A phenylalanine on a strand marks the middle of this site on a bacterial HotDog ACOT-type domain-containing protein. A target helix lies to one side of it, and a run of mostly nonpolar strand residues leads away on the other toward a loop. The starting design is a 74-residue minibinder that meets this surface with two helices.

Target sequence: MEKVTSNICKTKDIGTYGNLFGGVMLAWVDEAAGIYAMKKTGEKHMVTLRFGEVLFRKPVKVGDIVEFYCGNGKVGNSSFSFDIKAVVDGIDVFSTDCTLVALDSEGRPKTIDQK

Starting binder sequence: SKEEYAENWLYFAEQKFKKLKDWIGKKEFHLTRRQLDVMVVMFEQQGLPDDVLKKLKERIKKMKEEVDEAEANQ

All structures and outcomes here are computed, so each substitution's effect is a prediction rather than a measurement.

On the binder's first helix, E7, N8 and Y11 cover the target's F21 to V24. The binder's W9 and F12 meet the target's L26 and that central phenylalanine, F51, while its K16 forms a salt bridge with the target's D30. The second helix follows the target strand from H45 to F51 and reaches L103 and the adjoining loop. Every substitution is made in the binder, on the best design so far.

The first step combines W9L, F12Q and R34K, and computationally this binder compares very unfavorably with the starting design. No reliable placement emerges, so the new contacts are unknown. Removing both aromatic rings from the target's L26 and F51 plausibly costs much nonpolar burial, though no substitution is tested alone.

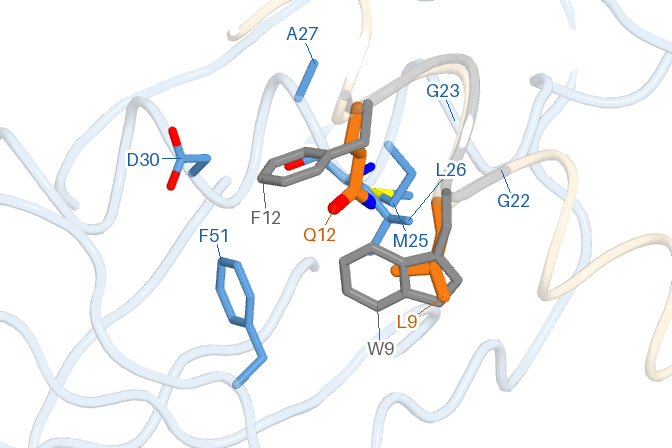
F12Q and W9L, laid onto the earlier design's pose near target L26, D30 and F51, with old side chains gray, new ones orange and target residues blue. Only one of the repeated predictions is pictured each time, with dashes for its possible hydrogen bonds; a bond that most other predictions lack is treated as absent in the text.

With W9F, R34M and M42L, predicted binding trails that of the starting design. The tryptophan lies against the target's L26, F51 and V54, whereas phenylalanine only grazes L26. Binder M34 adds the target's G107 and binder L42 spreads along T48 to F51, so the loss of the larger ring is the likeliest cost.

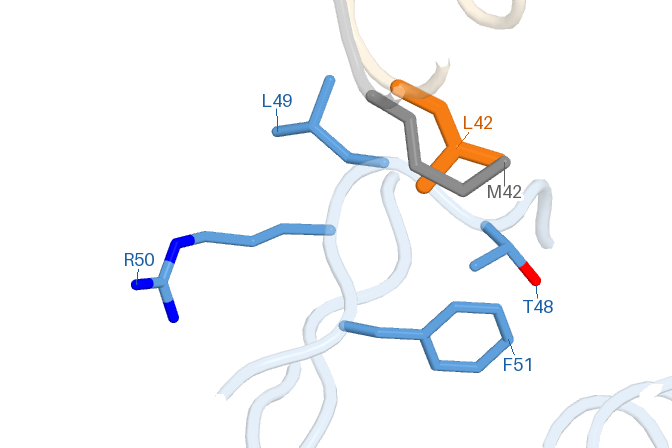
M42L beside target T48, L49, R50 and F51.

The variant carrying N8T, H30Y and Q46W is modelled to bind far less tightly than the starting design, and its position is uncertain. The original N8 hydrogen-bonds to the target backbone at G22 and G23. A branched threonine may fit poorly there, but the bulkier rings at binder positions 30 and 46 could equally be responsible.

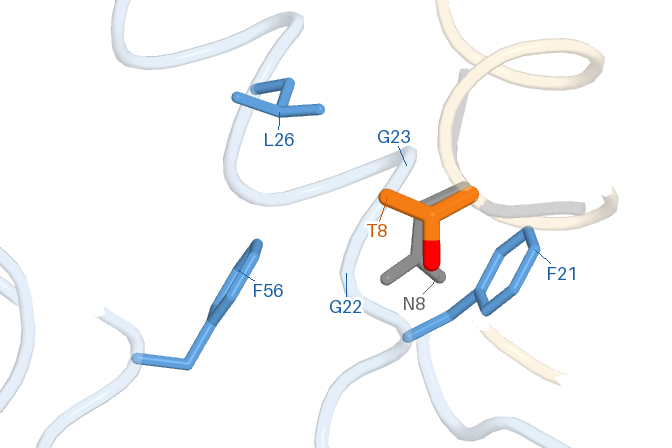
N8T near target F21, G22 and G23.

Next come V38I and Q46R, which together compare favorably with the starting design in the computation. Isoleucine keeps valine's contact with the target's L49. Where glutamine only brushes the target's F51 and V54, the longer arginine hydrogen-bonds to the backbone of F51 and G52. Those bonds are an appealing explanation, but the credit is shared, and both substitutions are carried forward.

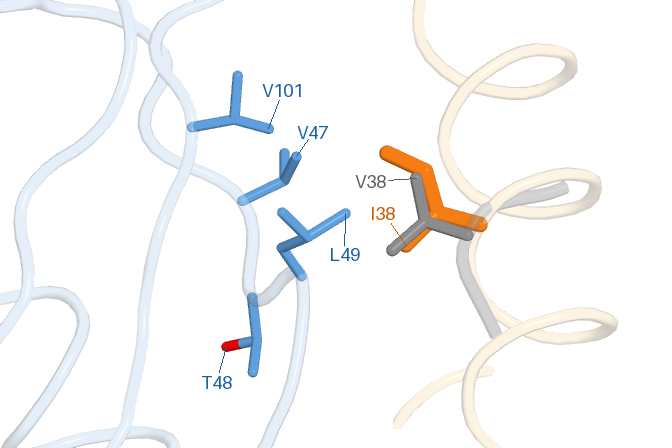
V38I among target V47, T48, L49 and V101.

For L31S alone, expected binding falls below that of the best design so far. Leucine rests against the target's H45 and L103, which the small, polar serine hardly reaches. New contacts elsewhere, including a hydrogen bond from binder Q35 to the target's T48 backbone, do not compensate. This patch seems to need nonpolar bulk.

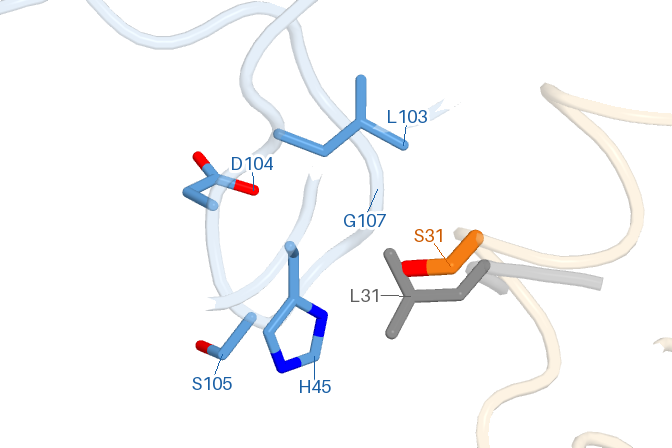
L31S near target H45, L103 and G107.

The F12L variant is predicted to bind more tightly than the best design so far. Leucine gives up the target's F51, keeps L26 and D30, and adds A27. Binder Y11 also gains A27, and binder I38 now reaches the target's V47 and L103. The smaller side chain may let both helices settle closer, and F12L stays.

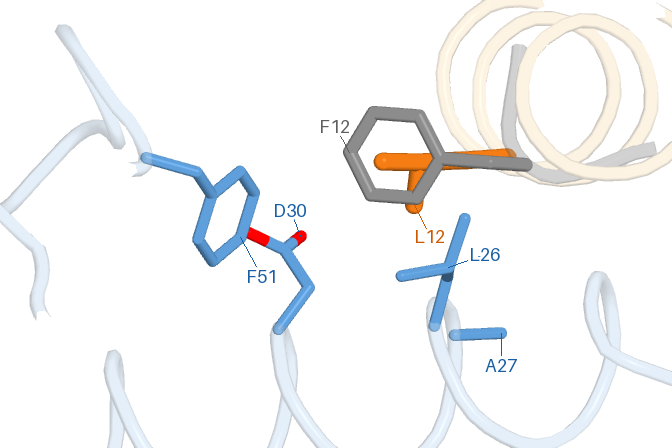
F12L beside target L26, A27, D30 and F51.

Pairing E7M with Q45H gives a binder whose computed binding compares very poorly with the best design so far. It has no dependable pose. Beforehand, binder E7 lies against the target's F21 and binder Q45 only skims L49 and R50; these modest contacts do not explain so large a drop.

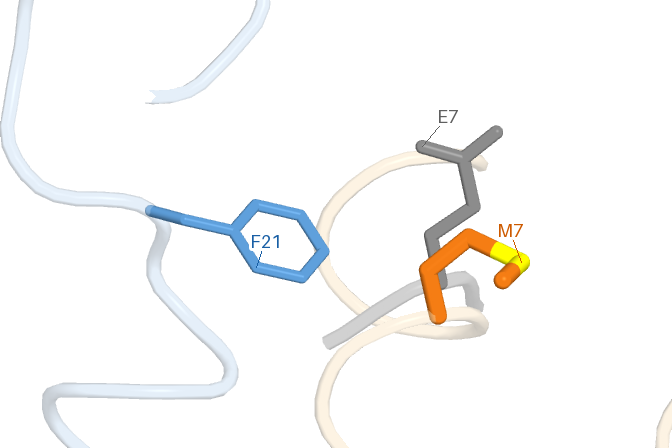
E7M next to target F21.

With Y11F, H30D and R34K, predicted binding resembles that of the best design so far, and none is kept. Phenylalanine covers the target's F21, G23, V24 and A27 just as tyrosine does. Aspartate still touches the target's E106 despite their like charges, and lysine takes arginine's place against L103 and G107.

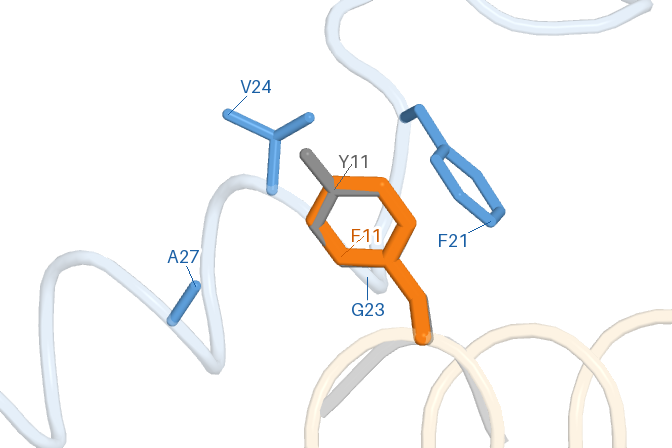
Y11F against target F21, G23, V24 and A27.

The combination H30R, V41E and M42V is modelled to bind less tightly than the best design so far. Arginine gains a salt bridge to the target's E106, but glutamate nearly loses L49, and valine retains only L49 where methionine also reaches T48 and F51. Thinner nonpolar cover of the strand probably outweighs the new charge pair.

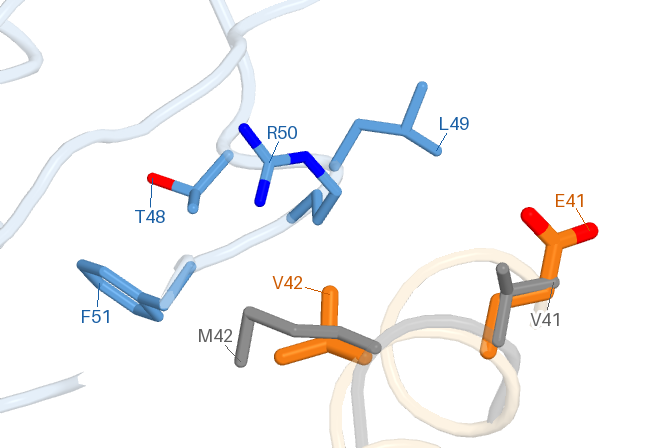
M42V and V41E along target T48, L49, R50 and F51.

Computationally, the binder carrying E7R, L12I and M42I fares far worse than the best design so far and cannot be placed with confidence. Isoleucine branches close to the backbone, which may suit neither the space by the target's L26 and A27 nor the reach to F51. The charge reversal beside the target's F21 is another suspect.

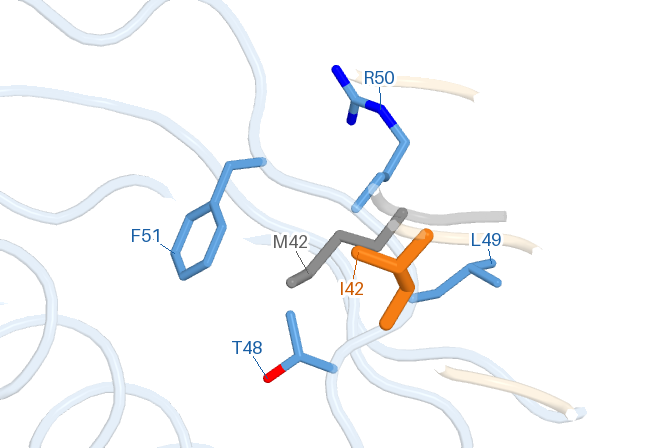
M42I near target T48, L49, R50 and F51.

After L12M, L31F and I38K, expected binding trails that of the best design so far. Methionine trades the target's A27 for F51, and phenylalanine adds M46 and V47. Lysine keeps L49 but loses V47 and L103, bringing a charge to a nonpolar patch. Binder Y11, V41 and M42 also shed contacts, suggesting a poorer overall fit.

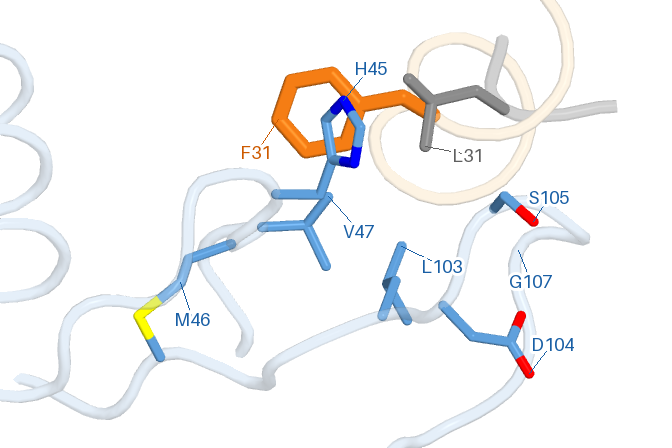
L31F among target H45, M46, V47 and L103.

A variant with E7A, I38V and R46E is predicted to bind far less tightly than the best design so far. Alanine still meets the target's F21, but valine falls short of L103, and glutamate loses the hydrogen bonds to F51 and G52. That fits the chemistry, since a carboxylate cannot donate to backbone carbonyls, though all three substitutions may contribute.

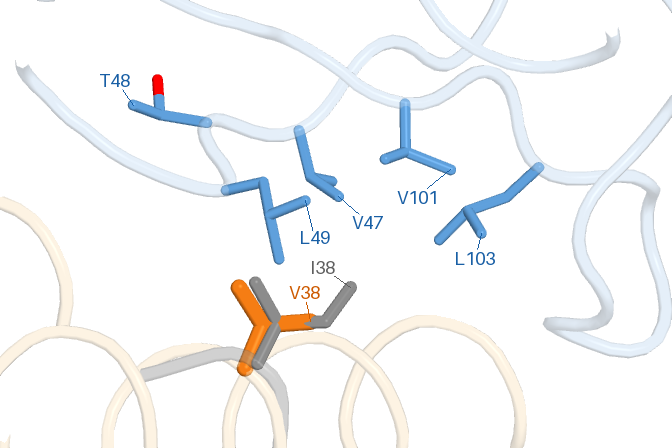
I38V beside target V47, L49 and L103.

On its own, Y11F gives computed binding comparable to the best design so far and is not adopted at this step. The ring meets the same target residues, so the hydroxyl appears to add little.

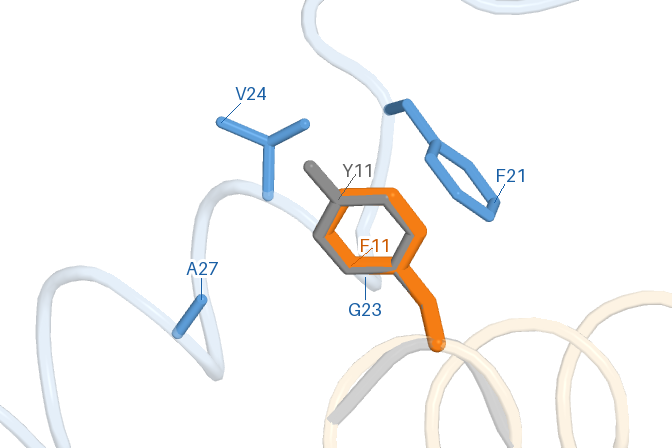
Y11F alone, with target F21, G23, V24 and A27.

With Q15G, K16R and L31M, modelled binding falls far behind the best design so far. Arginine preserves the salt bridge to the target's D30, and methionine keeps H45 and L103 while adding S105 and G107. Glycine loses a faint contact with the target's A27, and binder L12 slips off L26. Glycine may be loosening the first helix, although it is not tested separately.

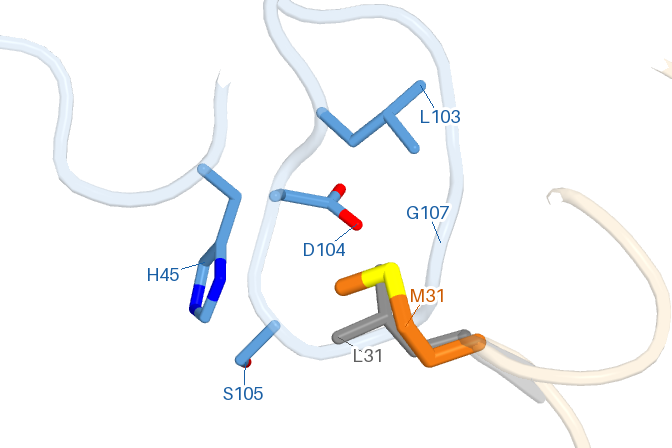
L31M near target H45, L103, S105 and G107.

The variant combining Y11F and R34K is expected to bind about as tightly as the best design so far, which remains unchanged. Both side chains keep their contacts. Lysine, like arginine, offers a long aliphatic stem, which may be all the target's L103 and G107 need.

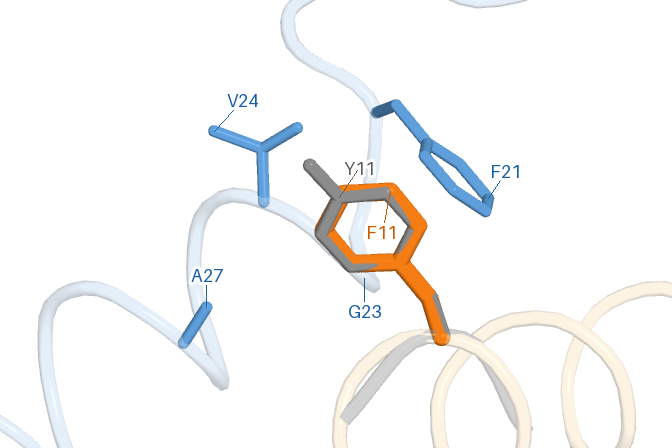
Y11F, from the variant with R34K, beside target F21, G23, V24 and A27.

For N8Q with R34K, the computation again gives binding comparable to the best design so far, and neither is retained. Lysine behaves as before. Glutamine gives up asparagine's hydrogen bond to the target's G23 but extends to F21 while still covering G22 and G23, apparently an even exchange.

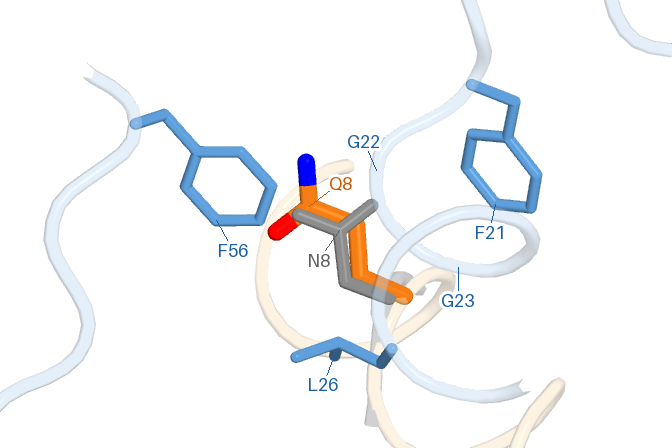
N8Q alongside target F21, G22 and G23.

With N8Q, Y11F and W23M, predicted binding surpasses that of the best design so far, and all three are kept. Glutamine again reaches the target's F21, and phenylalanine matches tyrosine's contacts. W23M is the only substitution not tried earlier, yet neither side chain at that binder position touches the target steadily. The contacts do not explain the gain, which could reflect the binder's own packing or the combination.

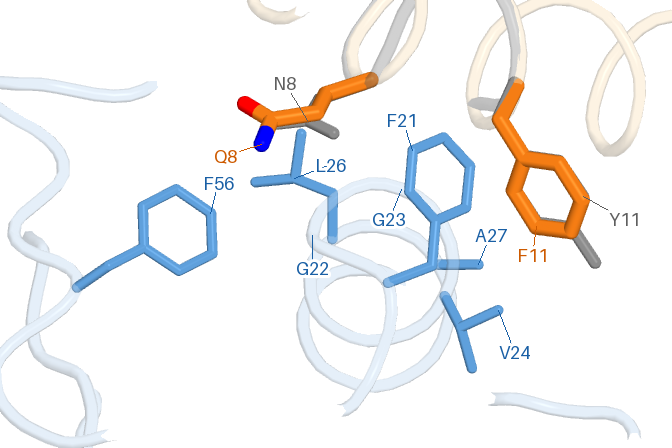
N8Q and Y11F near target F21, G22, G23, V24 and A27.

This is the best design overall. It carries N8Q, Y11F, F12L, W23M, V38I and Q46R, has a confidently modelled interface, and is predicted to bind far better than the starting design.

Final binder sequence: SKEEYAEQWLFLAEQKFKKLKDMIGKKEFHLTRRQLDIMVVMFEQRGLPDDVLKKLKERIKKMKEEVDEAEANQ

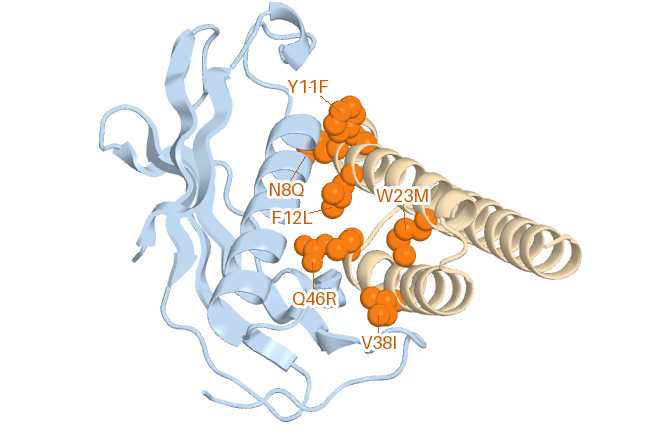
The whole final complex, with the target pale blue, the binder pale orange and side chains that differ from the start as orange spheres.

The predictions favor close nonpolar cover of this target, with a few polar anchors. On the binder's first helix, that means tryptophan at 9 for the target's L26, F51 and V54, either aromatic ring at 11, and leucine at 12 against L26 and D30. Position 8 accepts asparagine or glutamine over the target's glycines, and K16 supplies a positive charge for D30. On the second helix, they favor leucine at 31 for the target's H45 and L103, arginine or lysine at 34, and I38, V41 and M42 along the strand, with R46 hydrogen-bonding to the backbone of the target's F51 and G52.

The clearest thing to avoid is a small polar residue at binder position 31. Evidence from combined substitutions also argues, less firmly, against shrinking W9, putting charges at 38 or 41, using valine or isoleucine at 42, placing glycine at 15, or making 46 acidic. Every variant that replaces binder E7 is predicted to bind far worse, so it is prudent to keep that glutamate, although its own contribution is never isolated.